A tyrosine projects from a helix of the target, the glycoside hydrolase family 19 catalytic domain-containing protein from Culicinae, and meets two helices of a 73-residue minibinder. All structures and effects on binding described here come from computational prediction, and none from laboratory measurement.

Target sequence: MLTRKQLNDALAACGYSEVSSSLGTIIVNQINDMTNNSNEIAMFLAQVIHESGGFVHREEWNKGAGQSYVPYYGRGFIQLTHDYNYRAASLAIFGDERLVDEPNMVFDDLELSMRVSIWFWETIVRPKGGPRNNNFGLTTDAINGALEKPGSELARRRYQLYTNIARVFGIQNLAKEY

Starting binder sequence: MLSPETRKKVMVALAQIGNYMIRNGVDPEFPDEMARSFADMDGSLSEFIEKYAALIPDPAIRERFLRALRKYE

A model of the two together, with the target as the first chain:
Amino acid sequence: MLTRKQLNDALAACGYSEVSSSLGTIIVNQINDMTNNSNEIAMFLAQVIHESGGFVHREEWNKGAGQSYVPYYGRGFIQLTHDYNYRAASLAIFGDERLVDEPNMVFDDLELSMRVSIWFWETIVRPKGGPRNNNFGLTTDAINGALEKPGSELARRRYQLYTNIARVFGIQNLAKEY
Amino acid sequence: MLSPETRKKVMVALAQIGNYMIRNGVDPEFPDEMARSFADMDGSLSEFIEKYAALIPDPAIRERFLRALRKYE
């Protein structure tokens, strides 16, 4: 189970400030609903902290201007992008396509910003086998593998965040980088 | 005539294959158009699968697409 202290320690280990009390409650509750595996939590936090600049950034620069996926540009802490992700997340969370009709909800609602991040992890990232195989690099591959190849400096930065978090969590069986 | 539950499962499969396609160099517009077409689908799932399988030139990507969706036929 993730505690509020562990969340704060993870952020500090990555060089970020604590989040607000209300956001911290959202994060802890939703992560604990997703999993009680501390190593998976460390992997998830590394990726989301990296993608959001420590749970600060929830909207893609310039609202994705020029990209084919507009208006479904990156929103939420994991940067949910593309019609197919917004549609699938909407059906899973609400049973309807409201996020296709009003994609800004993913940015405007902190609870939903976090909930789509959890959904993306459970649906797109976890099935690729990273947590199951104790292999952090598979989570990087699932999120941005087209751009961040094994051995690249960008992929190594994510792994460093993971190892920092895992160590403050006291995890002894650290995941492999690949 | 997909049940609401099956429709959700197919949409998840389309999201998973869409993320795979992007990582493997498919035009980013393709999986988004496919998802919109499924959402507005009036015909059978089999017709949808046949239509989009025919538009996937890479055999490995096409086979993964077929495997992901045909179990819902």

This tyrosine, Tyr84, lies beside target His82, Asp83, Asn85 and Arg87. Binder helix 1 runs past it, reaching target Leu91 at one end and Ile124 at the other, while helix 2 covers the His82 and Asp83 side. Every replacement is made in the binder, and each variant is compared with the baseline, the best design up to that point.

## Variant 1: R67K

Binder Arg67, in helix 4, has no lasting contact with the target. Versus the baseline, the R67K variant is predicted to be an equally good binder. Lysine also stays clear of the target and preserves the positive charge, which probably explains the tolerance. The baseline is unchanged.

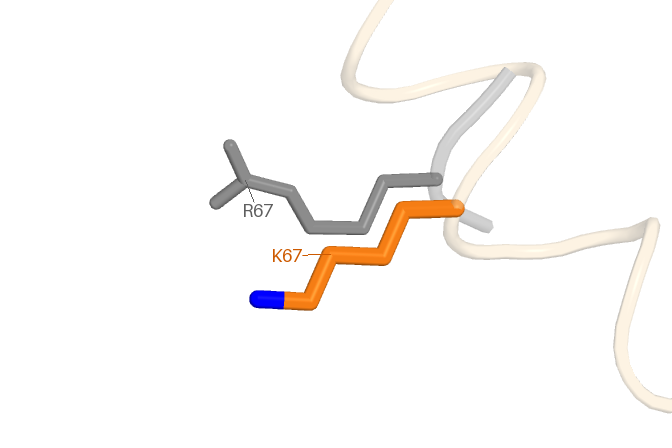
R67K, with the old side chain in gray and the new in orange; target residues, blue in these close-ups, are too distant to appear. Throughout, dashed lines are the polar contacts of just the one model drawn; some don't hold up in repeat predictions, and the text doesn't count them.

## Variant 2: D40E

Binder Asp40 sits in helix 2 without steadily engaging the target. With D40E, predicted binding comes out about equal to the baseline. Glutamate carries the same charge on a longer side chain but finds no partner either. Asp40 stays.

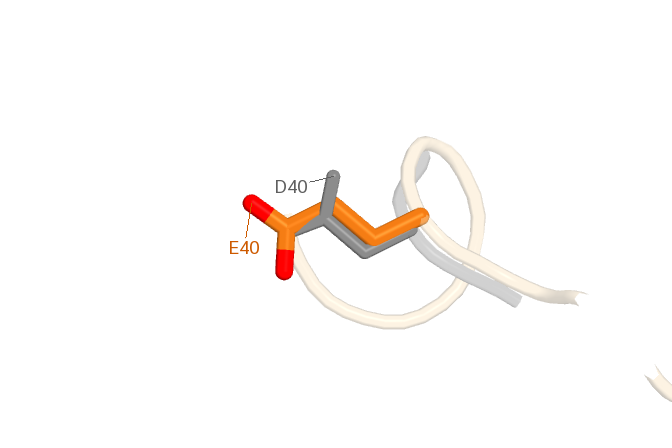
D40E, with no target residue near enough to be drawn.

## Variant 3: A15R

Binder Ala15, in helix 1, rests against target Tyr84. Carrying A15R, the binder forms a modelled interaction far weaker than that of the baseline. It can no longer be placed reliably on the target. A space that suits a methyl group probably cannot hold a long, charged side chain, and alanine is retained.

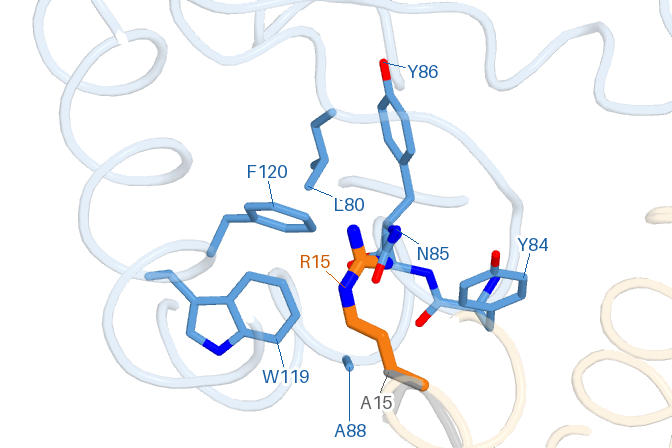
A15R overlaid on the earlier design's pose, near target Tyr84, Asn85, Ala88, Trp119 and Phe120.

## Variant 4: D32N+A35W

In binder helix 2, Asp32 hydrogen-bonds to target His82 and to the backbone of Asp83 and Tyr84, while Ala35 touches Tyr84. Versus the baseline, the D32N+A35W variant is expected to be a much weaker binder. Its position on the target is uncertain. Asparagine may disturb the hydrogen bonds, or tryptophan may crowd the tyrosine; the two effects cannot be separated. Neither replacement is kept.

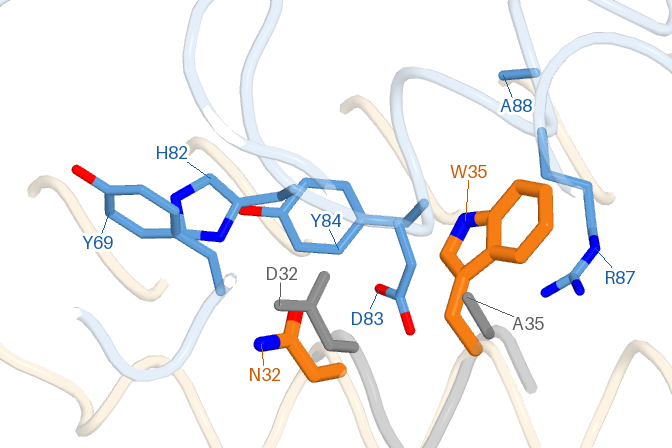
D32N+A35W, with target Tyr69, His82, Asp83, Tyr84, Arg87 and Ala88.

## Variant 5: E29Q

Binder Glu29, in helix 2, lies against Ser68 in a target loop. With E29Q, computed binding comes out weaker than for the baseline. Glutamine still touches Ser68. Elsewhere, binder Arg7 gains a salt bridge to target Glu97, and binder Arg64 no longer sits near the like charge of target Lys128. Both shifts look favorable, so the contacts do not explain the decline. Glu29 remains.

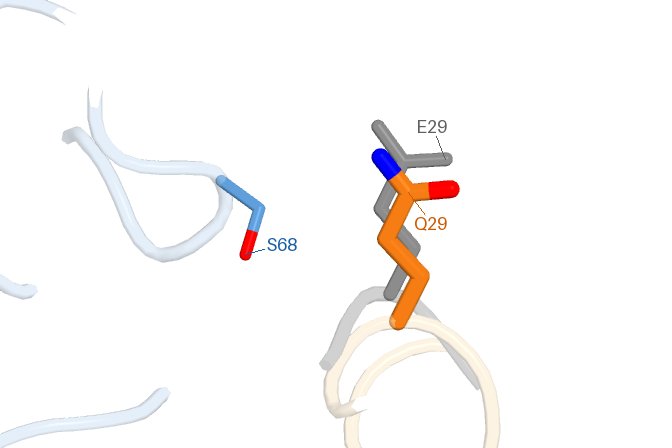
E29Q beside target Ser68.

## Variant 6: Y52W

Binder Tyr52 belongs to helix 3 and makes no persistent target contact. Carrying Y52W, the binder forms a predicted interaction stronger than that of the baseline. Tryptophan does not engage the target either, so any benefit is presumably indirect, perhaps through firmer packing of the binder's helices. This variant becomes the baseline.

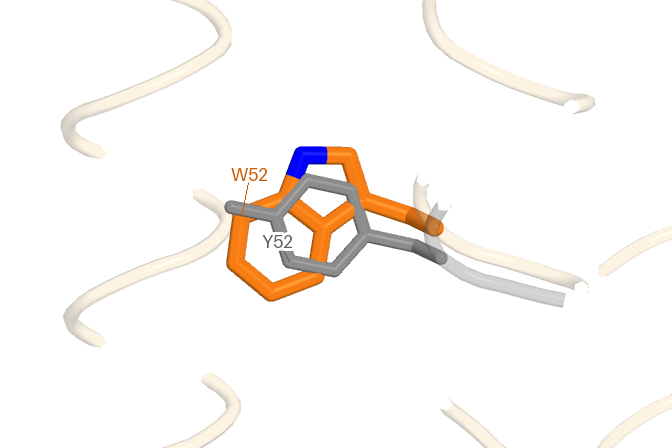
Y52W, with no target residue within drawing range.

## Variant 7: L14F+D32V

Binder Leu14, in helix 1, has no stable target contact. Binder Asp32 makes its hydrogen bonds while lying close to the like charge of target Asp83. Versus the baseline, the L14F+D32V variant is predicted to be a far weaker binder. No dependable binding arrangement emerges. Valine removes the potential repulsion but also the side chain's ability to hydrogen-bond, which may cost more, although phenylalanine could also be responsible. Both are discarded.

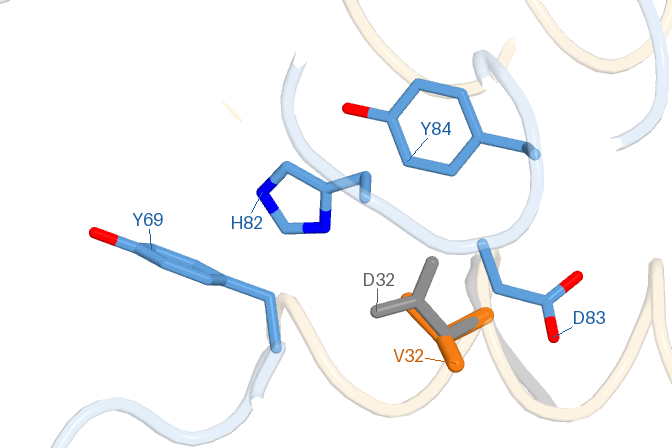
D32V superimposed on the earlier design's pose, with target Tyr69, His82, Asp83 and Tyr84.

## Variant 8: E29L

Binder Glu29, next to target Ser68, is here replaced by a hydrophobic residue. With E29L, modelled binding comes out much weaker than for the baseline. Leucine keeps the Ser68 contact and binder Arg23 newly touches target Asp141, neither of which accounts for the loss. Since glutamine and leucine both remove a negative charge, that charge may matter, with the polar amide the closer substitute. Glutamate is retained.

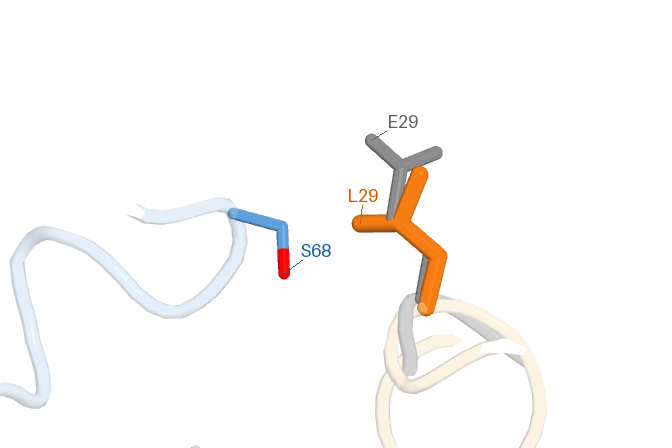
E29L next to target Ser68.

## Variant 9: V12T

Binder Val12, in helix 1, leans on target Thr123. Carrying V12T, the binder is expected to interact with the target more strongly than the baseline does. Threonine only grazes target Ala88 and Thr123, while binder Arg23 gains contact with target Asp141. That contact also appeared with E29L, so it is a doubtful explanation. A hydroxyl on a similarly shaped side chain may suit this partly polar spot. V12T joins Y52W in the baseline.

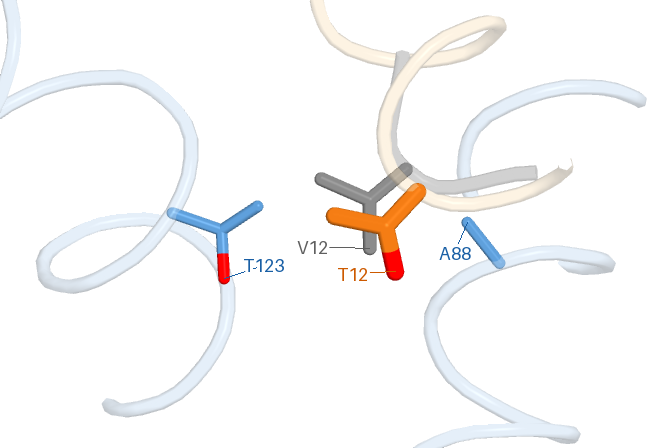
V12T with target Ala88 and Thr123.

## Variant 10: A39V

Binder Ala39, in helix 2, sits against target Arg87. Versus the baseline, the A39V variant is computed to be a much weaker binder. Valine still meets Arg87, but binder Asn19 loses contact with target Tyr84, and binder Asp32 loses both its packing against target Asp83 and its hydrogen bond to the Tyr84 backbone. The branched side chain probably wedges the binder away from the site. Ala39 stays.

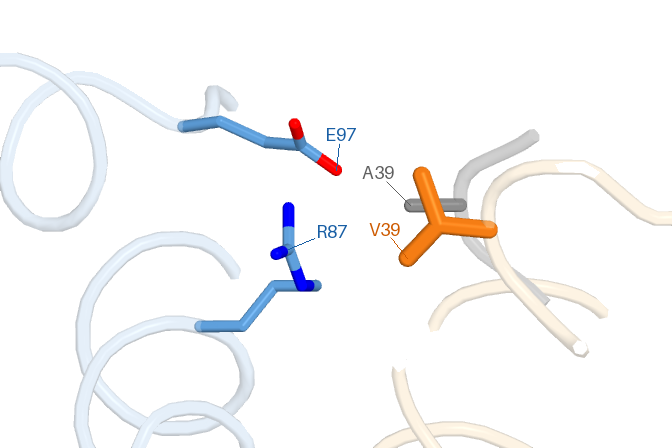
A39V with target Arg87 and Glu97.

## Variant 11: R36E

In the current baseline, binder Arg36 in helix 2 forms a salt bridge with target Asp83. With R36E, predicted binding comes out far weaker than for the baseline. Glutamate only brushes target Asp83 and Arg87, and binder Asn19 loses its contact with target Tyr84. The charge reversal likely turns attraction to Asp83 into repulsion. Arginine is kept.

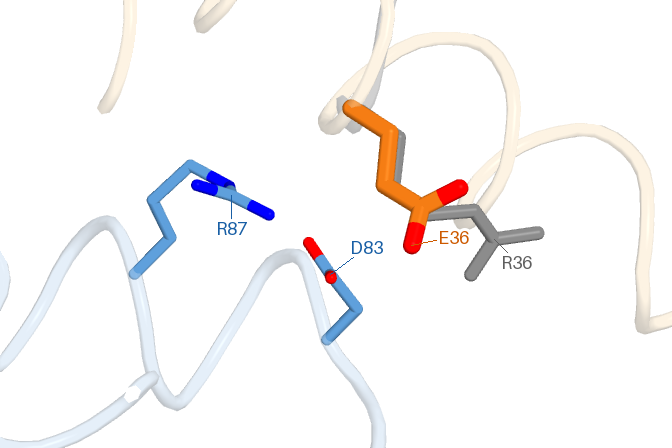
R36E with target Asp83 and Arg87.

## Variant 12: P31T+D32E

Binder Pro31, in helix 2, lies against target Tyr84, directly beside the hydrogen-bonding Asp32. Carrying P31T+D32E, the binder forms a modelled interaction much weaker than that of the baseline. The prediction settles on no reliable complex. Glutamate preserves the charge but may be too long for the same hydrogen bonds, while threonine gives up proline's rigid ring. Either could be responsible, and neither is adopted.

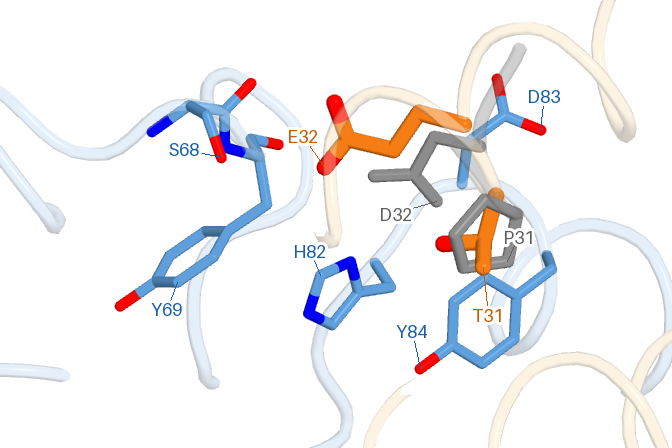
P31T+D32E laid over the earlier design's pose, with target Ser68, Tyr69, His82, Asp83 and Tyr84.

## Variant 13: P31E

This variant changes only binder Pro31, the residue touching target Tyr84. Versus the baseline, the P31E variant is predicted to be a far weaker binder. Its placement is again uncertain, so replacing this proline can suffice to upset the model. Proline probably offers the tyrosine a compact nonpolar surface and shapes the start of helix 2, roles that polar replacements would fill poorly. Pro31 remains.

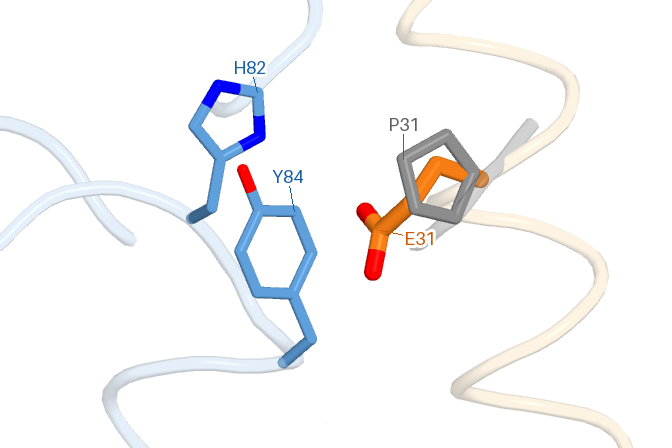
P31E overlaid on the earlier design's pose, with target His82 and Tyr84.

## Variant 14: N19D

Binder Asn19, in helix 1, hydrogen-bonds to target Asn85 and touches Tyr84 and Ile124. With N19D, computed binding comes out weaker than for the baseline. Aspartate keeps the Ile124 contact and forms a salt bridge with target Lys128, but loses Asn85 and Tyr84. Binder Arg23 trades target Asp141 for hydrogen bonds to the backbone of Ala142 and Ile143, and binder Asp32 stops packing against Tyr84. The new polar contacts apparently do not make up for those lost, and the neutral amide is retained.

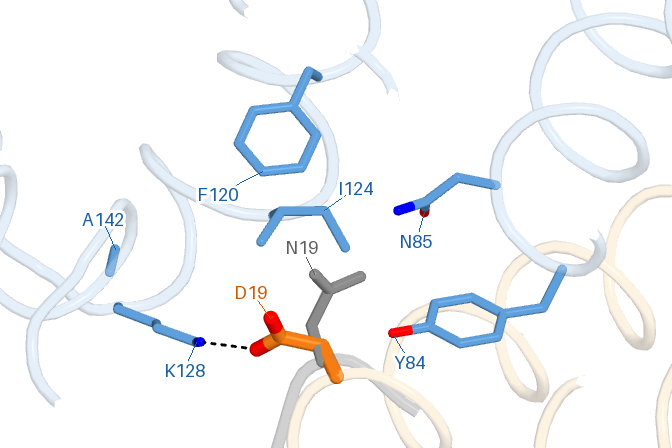
N19D with target Tyr84, Asn85, Phe120, Ile124, Lys128 and Ala142.

## Variant 15: K8R+I22V

In binder helix 1, Lys8 lies over target Leu91 and Ala92, while Ile22 makes glancing contact with target His82, Tyr84 and Ala146. Carrying K8R+I22V, the binder forms a predicted interaction stronger than that of the baseline. Arginine keeps the lysine's partners, and valine just skims Tyr84. Binder Arg7 gains contact with target Leu91 and binder Pro28 with target His82, although binder Asn19 leaves Tyr84. The binder may seat slightly differently, but neither replacement can be credited alone. Both enter the baseline.

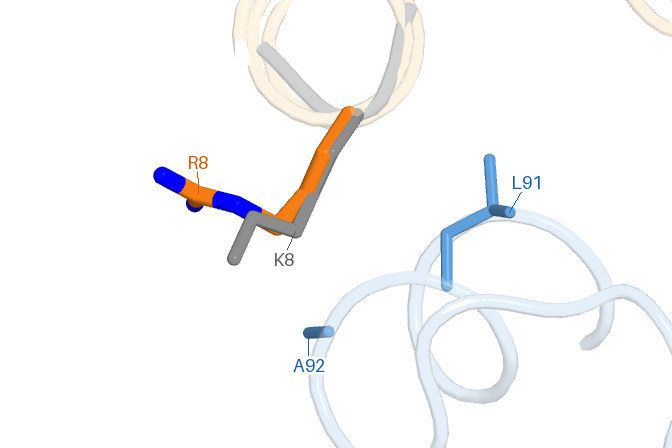
K8R with target Leu91 and Ala92.

## Variant 16: R7T

Binder Arg7, in helix 1, now touches target Leu91 and forms a salt bridge with Glu97. Versus the baseline, the R7T variant is expected to bind about equally well. Threonine loses the salt bridge and only just reaches Leu91, suggesting that these peripheral contacts contribute little. The baseline keeps Arg7.

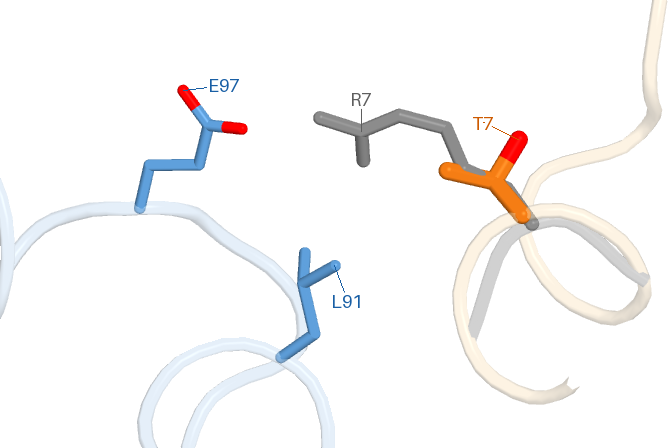
R7T with target Leu91 and Glu97.

## Variant 17: R7Q+D32Y

This variant alters binder Arg7, beside target Leu91 and Glu97, together with binder Asp32, hydrogen-bonded to target His82 and the neighboring backbone. With R7Q+D32Y, modelled binding comes out far weaker than for the baseline. No trustworthy placement is found. Because position 7 tolerates threonine, the bulky tyrosine at position 32 is the likelier cause, though it is not tested alone. Neither replacement is kept.

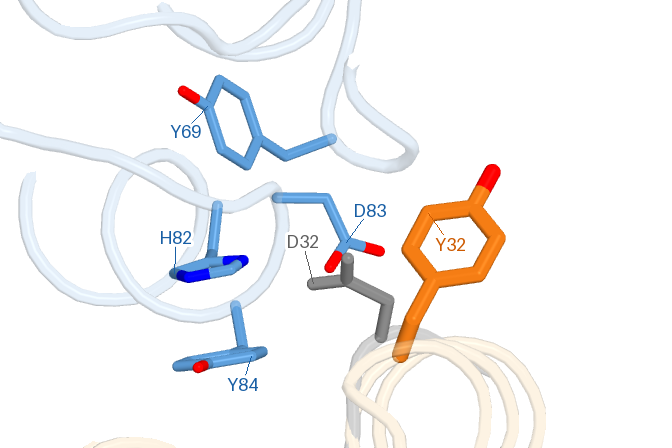
D32Y with target Tyr69, His82, Asp83 and Tyr84.

## The final design

The best design is variant 15, which carries K8R+V12T+I22V+Y52W. It is predicted to bind far better than the starting design, and its interface is modelled with confidence.

Final binder sequence: MLSPETRRKVMTALAQIGNYMVRNGVDPEFPDEMARSFADMDGSLSEFIEKWAALIPDPAIRERFLRALRKYE

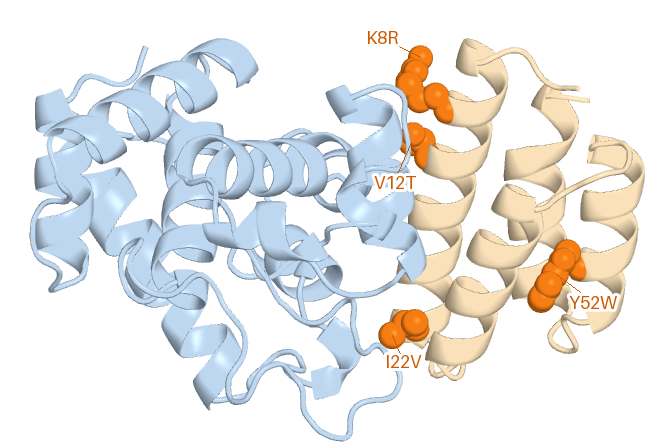
The final complex, with the target in pale blue, the binder in pale orange and side chains that differ from the start as orange spheres.

## What the target asks of a binder

The predictions favor a close, largely nonpolar fit around target Tyr84, supplied by binder Met11, Ala15, Pro31 and Ala35. Met11 also spans target Arg87, Ala88 and Leu91, but is never varied. Small side chains appear necessary at position 15 and at position 39, facing target Arg87, where even valine is costly.

Around this center, the predictions favor specific polar partners: binder Arg36 for target Asp83, a neutral Asn19 for target Asn85, and binder Asp32 for target His82 and the adjacent backbone. Every variant lacking Asp32 fares far worse, although each carries a second replacement. Binder Gln16, also unvaried, hydrogen-bonds to the backbone of target Thr123.

The predicted gains come from modest changes at the margins or away from the interface: Thr12, Trp52 and the pair Arg8 and Val22. Binder position 7 appears permissive, and positions 40 and 67 accept replacements of like charge. The predictions argue against added bulk at positions 15 and 39, negative charge at 19, 31 or 36, and removal of the glutamate at 29.